User: The target is the B5 domain of the phenylalanine--tRNA ligase beta subunit from Rhodopirellula baltica: PARETVLLRPKRVAALLGLEIETAELDKILRSLGCEVSAFADGLQCVPPSWRHDLTREVDLIEEVARIHGYDQIPE

The starting nanobody is: QLQLVESGGGLVQAGGSMRLSCAASRNDGILGMGWHRQAPGKQRELVAKILSRLPIYADSVKGRFTISRDNTKNTVYLQMNSLKVEDTAVYYCAAFEDETDEWYWGQGTQVTVSS

This is the structural model for those sequences.
């Protein structure tokens, strides 16, 4: 059975979080979560790991991006 | 369209506490909510936001303010403790609408912290 893919759009990340994060950084963060990541259209196509039942929507991935990016980037 | 109604503002002495609330006119399609503020002569700045479960705070308010969102996702609260005169500002509720990819703003509520 195929696992669901989730599209992560850097423009949507910027709109929701209010800060721009490079696509390369988004790619790194998603892979650090165990996601399979590929380029697609205007963003990244992400397959979350099977044990992350909480990562089903783009906003879920954006929240994880904020969690990881914010912890590493306290001063901006 | 989407309407945001803030309440709870007013006058408070330094060191005091105040709780702001904001209700959205709709339950569905709101991905995140938060608070911004604008003091006289300054740019509007983020105070706090929350998407699903992770709160994000400006450095200036960490440890003093707590954002929360109820289970229905249509109301957001800001508990402000240990208030300082520099917290004086108009506080705007904000909500992110999924359908439009945009943050929408309330009319604002004045918070004045006096010595």
């Amino acid at each position: 059975p195929a696992r669901e893919t989730v599209l992560l759009r850097p423009k949507r990340v910027a709109a929701l979080l209010g800060l721009e994060i490079e696509t390369a950084e988004l790619d790194k963060i998603l892979r650090s979560l165990g996601c399979e990541v590929s380029a697609f259209a205007d963003g990244l196509q992400c397959v979350p790991p099977s044990w992350r039942h909480d990562l089903t929507r783009e906003v879920d991935l954006i929240e994880e991006v904020a969690r990881i990016h914010g912890y590493d980037q306290i001063p901006e | 369209q989407l309407q945001l109604v803030e309440s709870g503002g007013g006058l408070v002495q330094a060191g005091g506490s105040m709780r702001l609330s904001c209700a959205a006119s709709r339950n569905d399609g709101i991905l995140g909510m938060g608070w911004h503020r604008q003091a006289p002569g300054k740019q509007r700045e983020l105070v706090a936001k929350i998407l699903s479960r992770l709160p994000i705070y400006a450095d200036s308010v960490k440890g003093r303010f707590t954002i929360s969102r109820d289970n229905t996702k249509n109301t957001v609260y800001l508990q402000m403790n240990s208030l300082k005169v520099e917290d004086t500002a108009v506080y705007y509720c904000a909500a992110f609408e999924d359908e439009t990819d945009e943050w929408y703003w309330g009319q604002g509520t004045q918070v004045t912290v006096s010595s």

All structures and effects of edits are computed predictions, not measurements. How does binding shift, if at all, with L31Y+L54E+I56L?

Reply: It is predicted to shift downward. In the starting binder, Leu31 rests on target Leu16, Leu54 lies against target Glu63, Ala66 and Arg67, and Ile56 only grazes the surface. The variant cannot be placed reliably, so the cause is unclear, and the start remains the parent sequence.

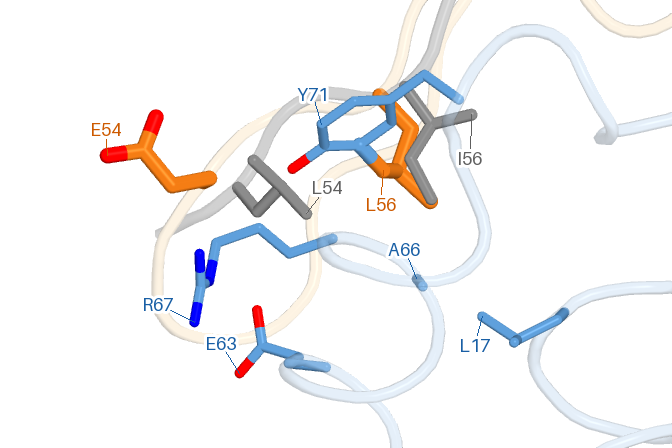
L54E+I56L, with old side chains gray, new ones orange, and target Leu17, Glu63, Ala66, Arg67 and Tyr71 blue. Dashes in these pictures mark polar contacts in a single prediction; only those that persist from model to model count as bonds in the text.

User: Is binding diminished with L54H+W103T?

Reply: Yes, predicted binding is greatly diminished. Besides Leu54, this step replaces binder Trp103, which covers target Leu16 and hydrogen-bonds to the backbone of target Ala15. No dependable complex emerges, perhaps because two hydrophobic supports go at once.

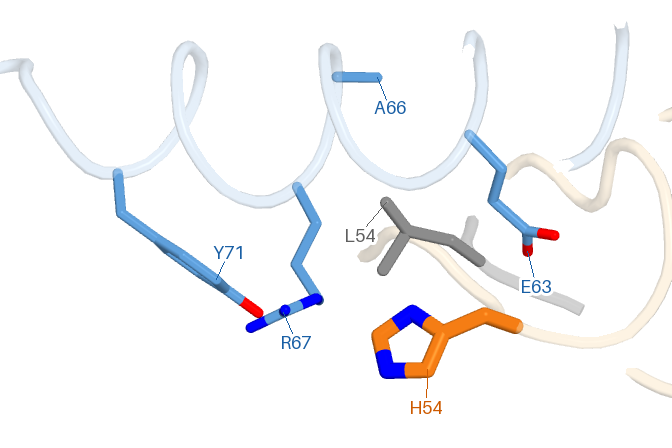
L54H beside target Glu63, Ala66, Arg67 and Tyr71.

User: What happens to binding with L51V+R53H?

Reply: It likely goes up in the predictions, making this the parent sequence. Binder Val51 keeps target Leu16 and trades Val59 and Glu63 for Leu17, a more uniformly hydrophobic setting. Binder His53 gives up arginine's salt bridges to target Asp54 and Glu63, but also its possible repulsion from target Arg52. Binder Ser52 now hydrogen-bonds to target Glu63 through its side chain, while backbone bonds from Ser52 and Leu54 disappear. Either edit could explain the gain.

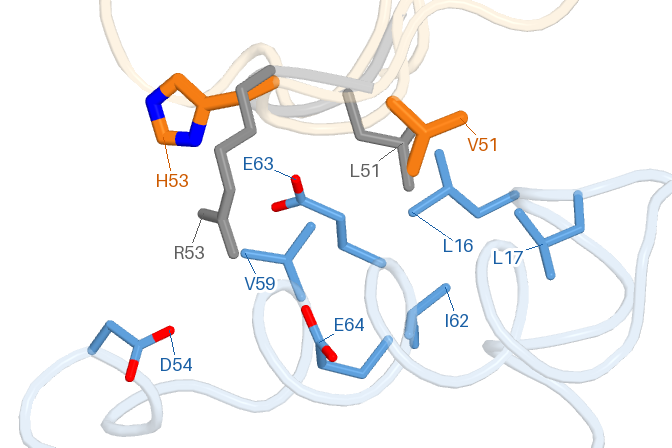
L51V+R53H among target Leu16, Leu17, Asp54, Val59 and Glu63.

User: Pick the word for binding with S52G+E99A: stronger or weaker?

Reply: Neither; it is computed to be about equal, and the edits are dropped. Binder Gly52 loses serine's hydrogen bond to target Glu63, but the binder's His53 backbone picks one up, which may compensate. Binder position 99 has no lasting contact either way.

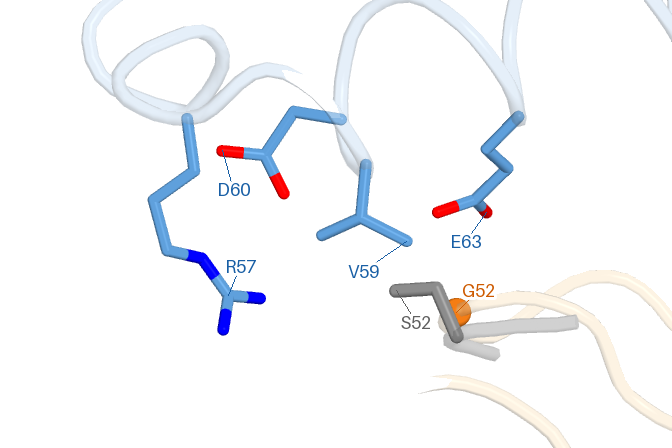
S52G near target Arg57, Val59, Asp60 and Glu63.

User: How does S52K+L54H+W103K affect the favourability of binding?

Reply: Predicted favourability goes down sharply. The replaced residues supply hydrogen bonds to target Glu63 and Ala15 and packing on both helical stretches. Without a trustworthy bound structure, the loss cannot be assigned to one edit.

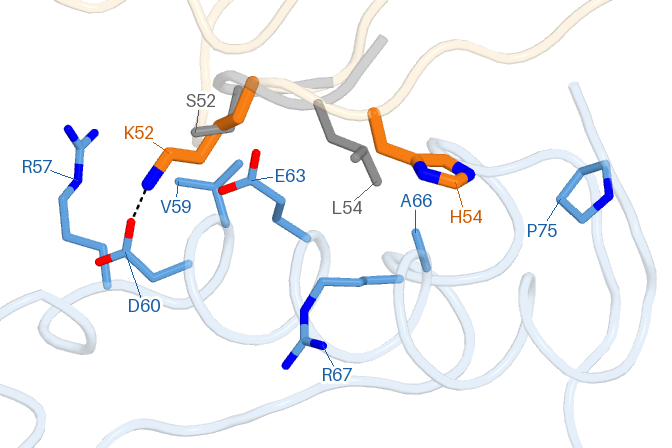
S52K+L54H with target Arg57, Asp60, Glu63, Ala66 and Arg67.

User: Is H53I+F96S+D101A a downgrade from the parent sequence?

Reply: Yes, a large predicted downgrade, with no reliable docking. Binder His53 makes little contact, but Phe96 covers target Ala15 and Leu16, and Asp101 forms a salt bridge with target Arg12. Small, neutral serine and alanine presumably cannot fill those roles.

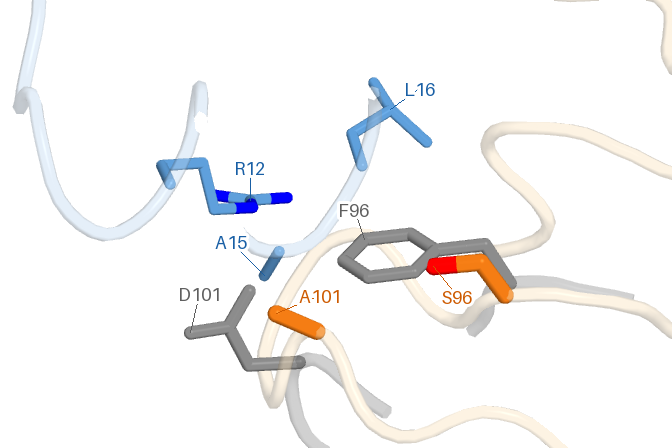
F96S+D101A laid onto the parent sequence's pose, by target Arg12, Ala15 and Leu16.

User: How does binding shift with G32N+L54E+D101E?

Reply: It shifts far downward in the predictions, leaving the binder's placement uncertain. Binder Gly32 only brushes target Leu16, and D101E preserves the charge facing target Arg12. One suspect is L54E, which would put an acid beside target Glu63, though it is not tested alone.

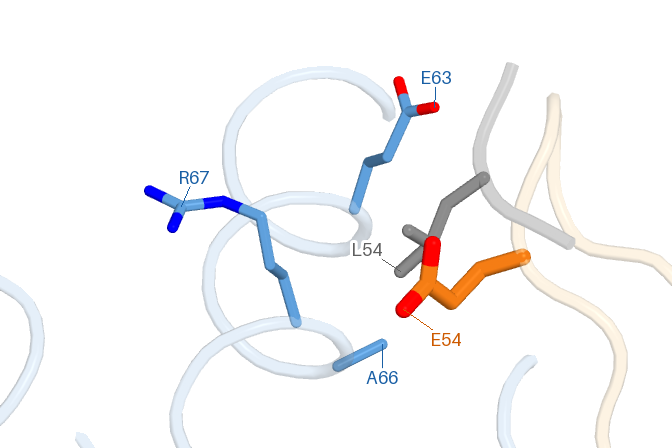
L54E beside target Glu63, Ala66 and Arg67.

User: Does L54D+A58V+F96L diminish binding?

Reply: Yes, modelled binding is severely diminished. Binder Ala58 has no regular contact, whereas Leu54 and Phe96 both lie against target helices. No convincing complex forms, but charging one and shrinking the other plausibly undermines that packing.

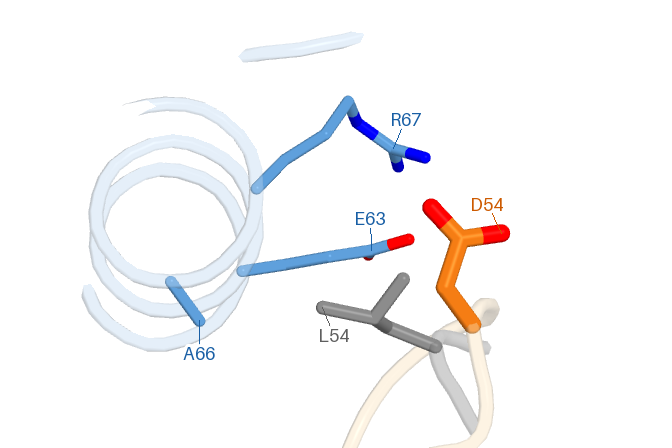
L54D laid onto the parent sequence's pose, by target Glu63, Ala66 and Arg67.

User: What happens with S52G+A58L+D98E?

Reply: Predicted binding likely stays put, so the parent sequence stands. Glycine again loses the hydrogen bond to target Glu63, and binder His53 again steps in. Binder Glu98 keeps aspartate's salt bridge to target Arg12 and adds a backbone hydrogen bond, while binder Leu58 stays out of the interface.

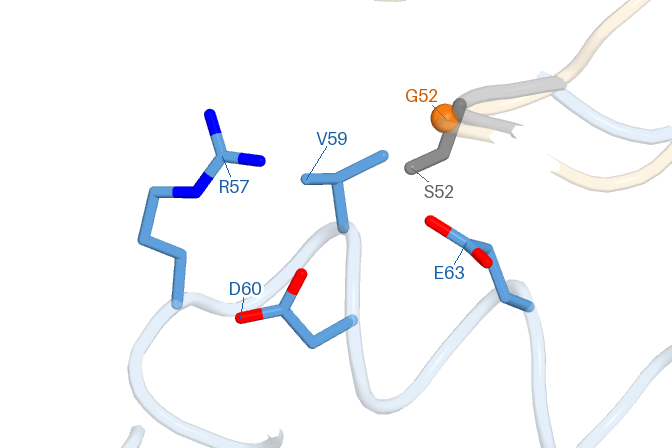
S52G facing target Arg57, Val59, Asp60 and Glu63.

User: Stronger or weaker with S52N+Y57N+E99A?

Reply: Stronger, as modelled, and all three edits enter the parent sequence. Where serine hydrogen-bonds only to target Glu63, binder Asn52 bonds to target Arg57, Asp60 and Glu63 and leans on Val59. Its amide can both donate and accept, suiting this mixed-charge patch. That may explain the gain, although the other edits, which make no lasting contact, could act indirectly.

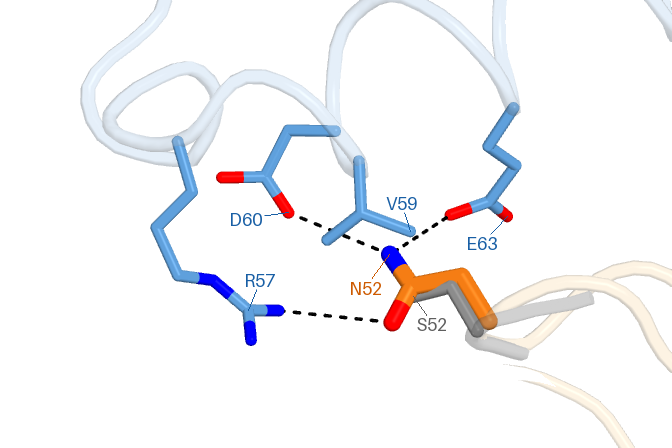
S52N among target Arg57, Val59, Asp60 and Glu63.

User: How is the favourability of binding affected by G32A+M33I+D101W?

Reply: Computed favourability goes up, and this becomes the parent sequence. Binder Trp101 exchanges aspartate's salt bridge with target Arg12 for a hydrogen bond to its backbone, and spreads over target Arg12, Leu16 and Ile62. Binder Asp98 also loses its salt bridge, and Trp103 its packing against target Leu16. Burying more hydrophobic surface seems to outweigh these losses. Binder Ala32 hardly meets the target and Ile33 has no consistent contact, but either may contribute.

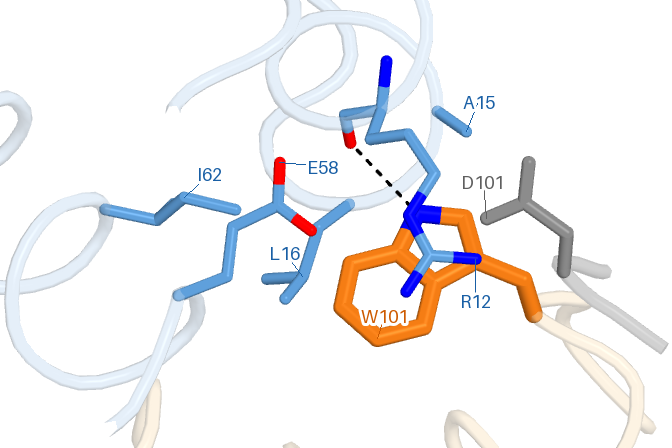
D101W with target Arg12, Ala15, Leu16, Glu58 and Ile62.

User: Should N52G+L54R+W101D be considered a downgrade?

Reply: Yes, a steep predicted downgrade. Binder Gly52 loses the hydrogen-bond network, and Asp101 offers a salt bridge in place of broad packing. Binder Arg54 touches only target Arg67, a like charge, abandoning leucine's contacts with target Glu63 and Ala66.

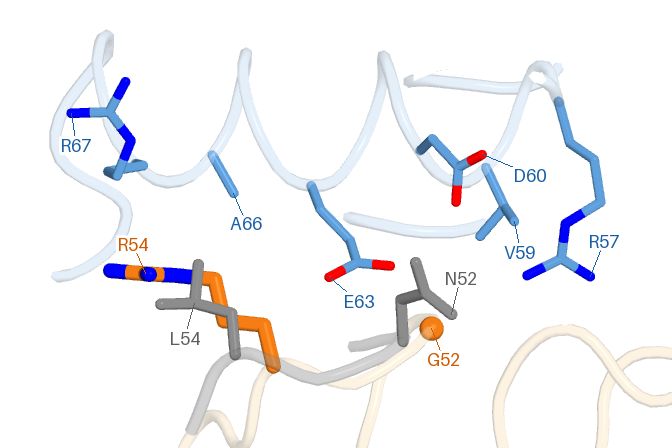
N52G+L54R near target Arg57, Asp60, Glu63, Ala66 and Arg67.

User: Which way, if any, does binding shift with N52M+W101Y+W103Y?

Reply: The expected shift is downward. Binder Met52 still lies against target Val59 and Glu63 but lacks the amide's hydrogen bonds. Binder Tyr101 meets target Arg12 and Ala15 but misses Leu16 and Ile62, while Tyr103 bonds to the target backbone at Leu16 instead of Ala15. The smaller rings may fill this surface less well.

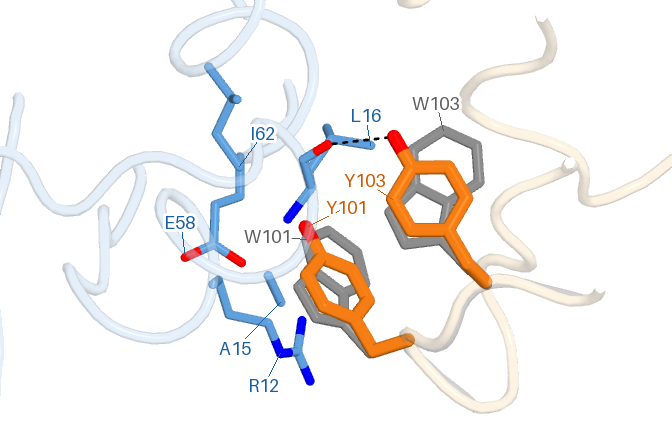
W101Y+W103Y by target Arg12, Ala15, Leu16 and Ile62.

User: Is binding diminished with N52G+H53R+W101D?

Reply: Yes, it is predicted to be diminished. The binder's Asn52 network and Trp101 packing vanish, and its Arg53 contacts target Glu63 but sits near positively charged target Arg57. Binder Leu54 also slips off target Ala66 and Arg67. Restored salt bridges to target Arg12 apparently do not make up the difference.

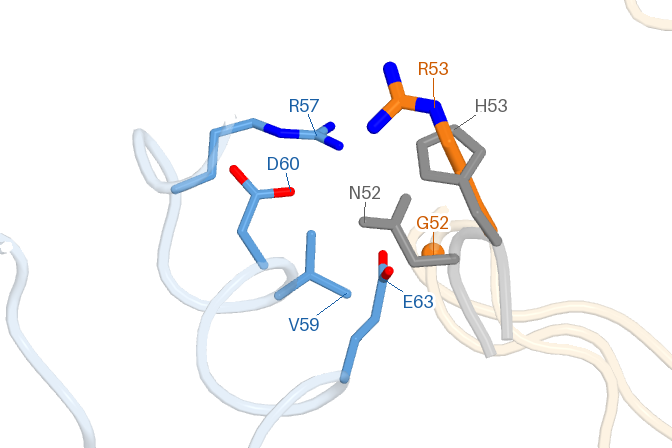
N52G+H53R beside target Arg57, Val59, Asp60 and Glu63.

User: What happens to binding with K49I+N52I+W103F?

Reply: Modelled binding likely goes down. Each edit removes hydrogen bonds: from binder Lys49 to target Tyr71 and the Leu17 backbone, from Asn52 to the charged patch, and from Trp103 to the target's Ala15 backbone. Of the nonpolar replacements, only Ile52 stays well packed, suggesting that the polar groups matter.

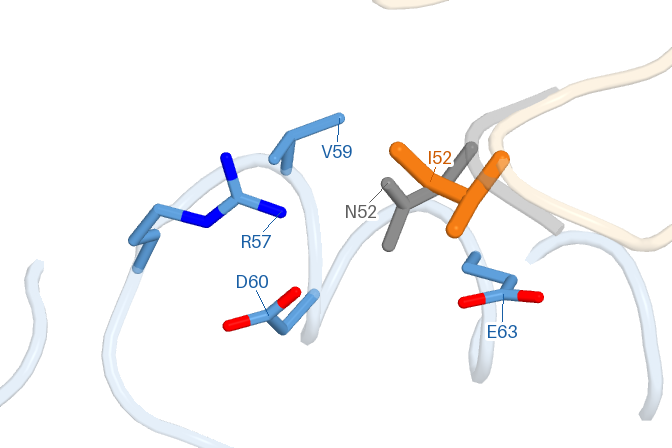
N52I facing target Arg57, Val59, Asp60 and Glu63.

User: Is binding stronger or weaker with H53R+F96L+W103L?

Reply: Much weaker, by prediction. Binder Arg53 gains a salt bridge to target Glu63, though close to target Arg57. The leucines largely lose the aromatic rings' hold on target Ala15 and Leu16, the binder shifts, and its Lys49 hydrogen bonds break. Leucine may be too small at these positions.

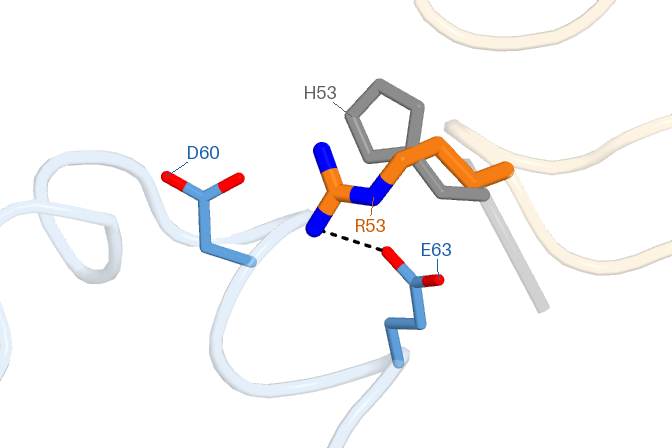
H53R near target Asp60 and Glu63.

User: What does L31W+K49T do to the favourability of binding?

Reply: It goes down greatly in the predictions. Binder Trp31 touches target Leu16 and Val59 as leucine does, but the short Thr49 loses target Leu17 and Tyr71. Binder Trp101 also loses its bond to the target's Arg12 backbone. The missing lysine is a plausible cause, though the added bulk may matter too.

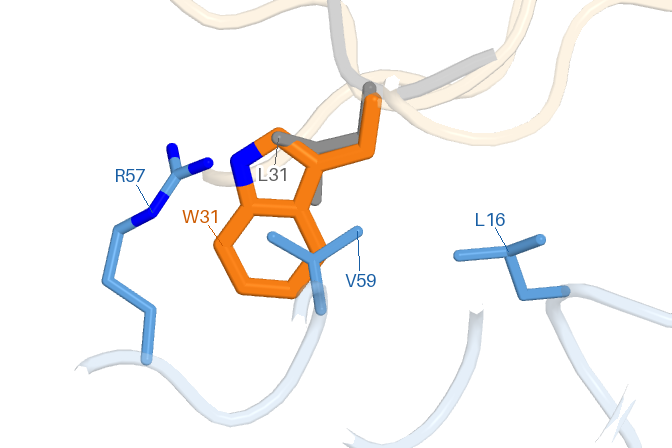
L31W with target Leu16, Arg57 and Val59.

User: Does N52G+W101D+E102R count as a downgrade?

Reply: Yes, this step is a predicted downgrade. Binder Arg102, like the glutamate it replaces, finds no regular partner, while the Asn52 network and Trp101 packing are again lost. The binder moves, and its Leu54 leaves target Ala66 and Arg67, suggesting that these contacts support one another.

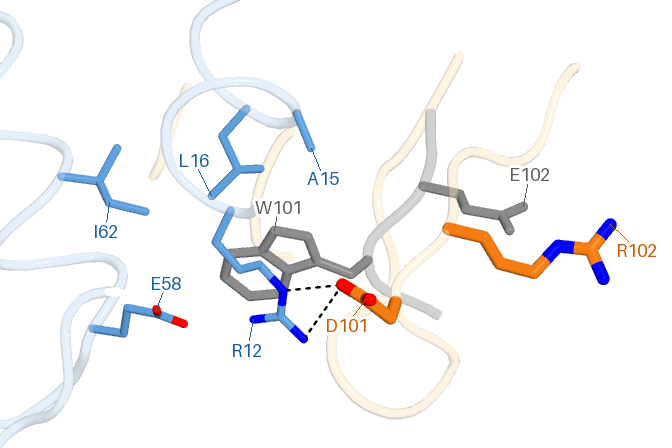
W101D+E102R with target Arg12, Ala15, Leu16, Glu58 and Ile62.

User: Which design is best overall?

Reply: The one carrying G32A+M33I+L51V+S52N+R53H+Y57N+E99A+D101W is predicted to bind far better than the start, with a confidently modelled interface: QLQLVESGGGLVQAGGSMRLSCAASRNDGILAIGWHRQAPGKQRELVAKIVNHLPINADSVKGRFTISRDNTKNTVYLQMNSLKVEDTAVYYCAAFEDATWEWYWGQGTQVTVSS

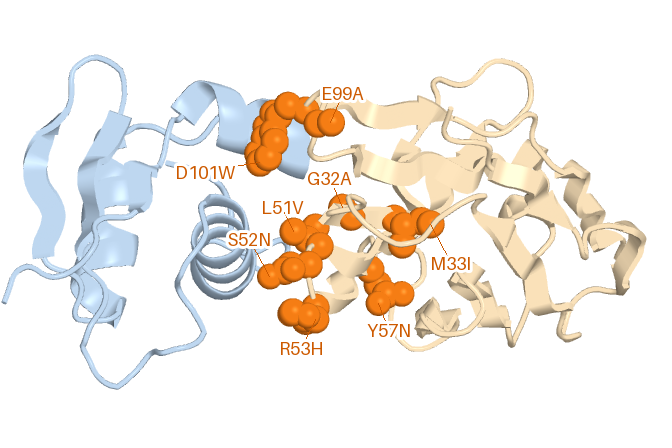
The final complex, with the target pale blue, the binder pale orange and side chains that differ from the start as orange spheres.

User: What does this target want from a binder?

Reply: The predictions favor hydrophobic cover around target Leu16, supplied by binder Leu31, Val51, Phe96 and Trp101, the last also reaching target Ile62. They favor leucine at binder position 54, against target Glu63, Ala66 and Arg67. Hydrogen bonds complete the interface: the binder's Asn52 amide to target Arg57, Asp60 and Glu63, its long Lys49 to target Leu17 and Tyr71, and its Trp101 and Trp103 indoles to the target backbone.

Because the edits come in groups, individual roles are inferred. Still, the predictions disfavor variants with charged residues or histidine at binder position 54, smaller side chains at 96 or 103, or a replacement for Lys49, as well as those that give up Asn52 and Trp101, even when a salt bridge returns.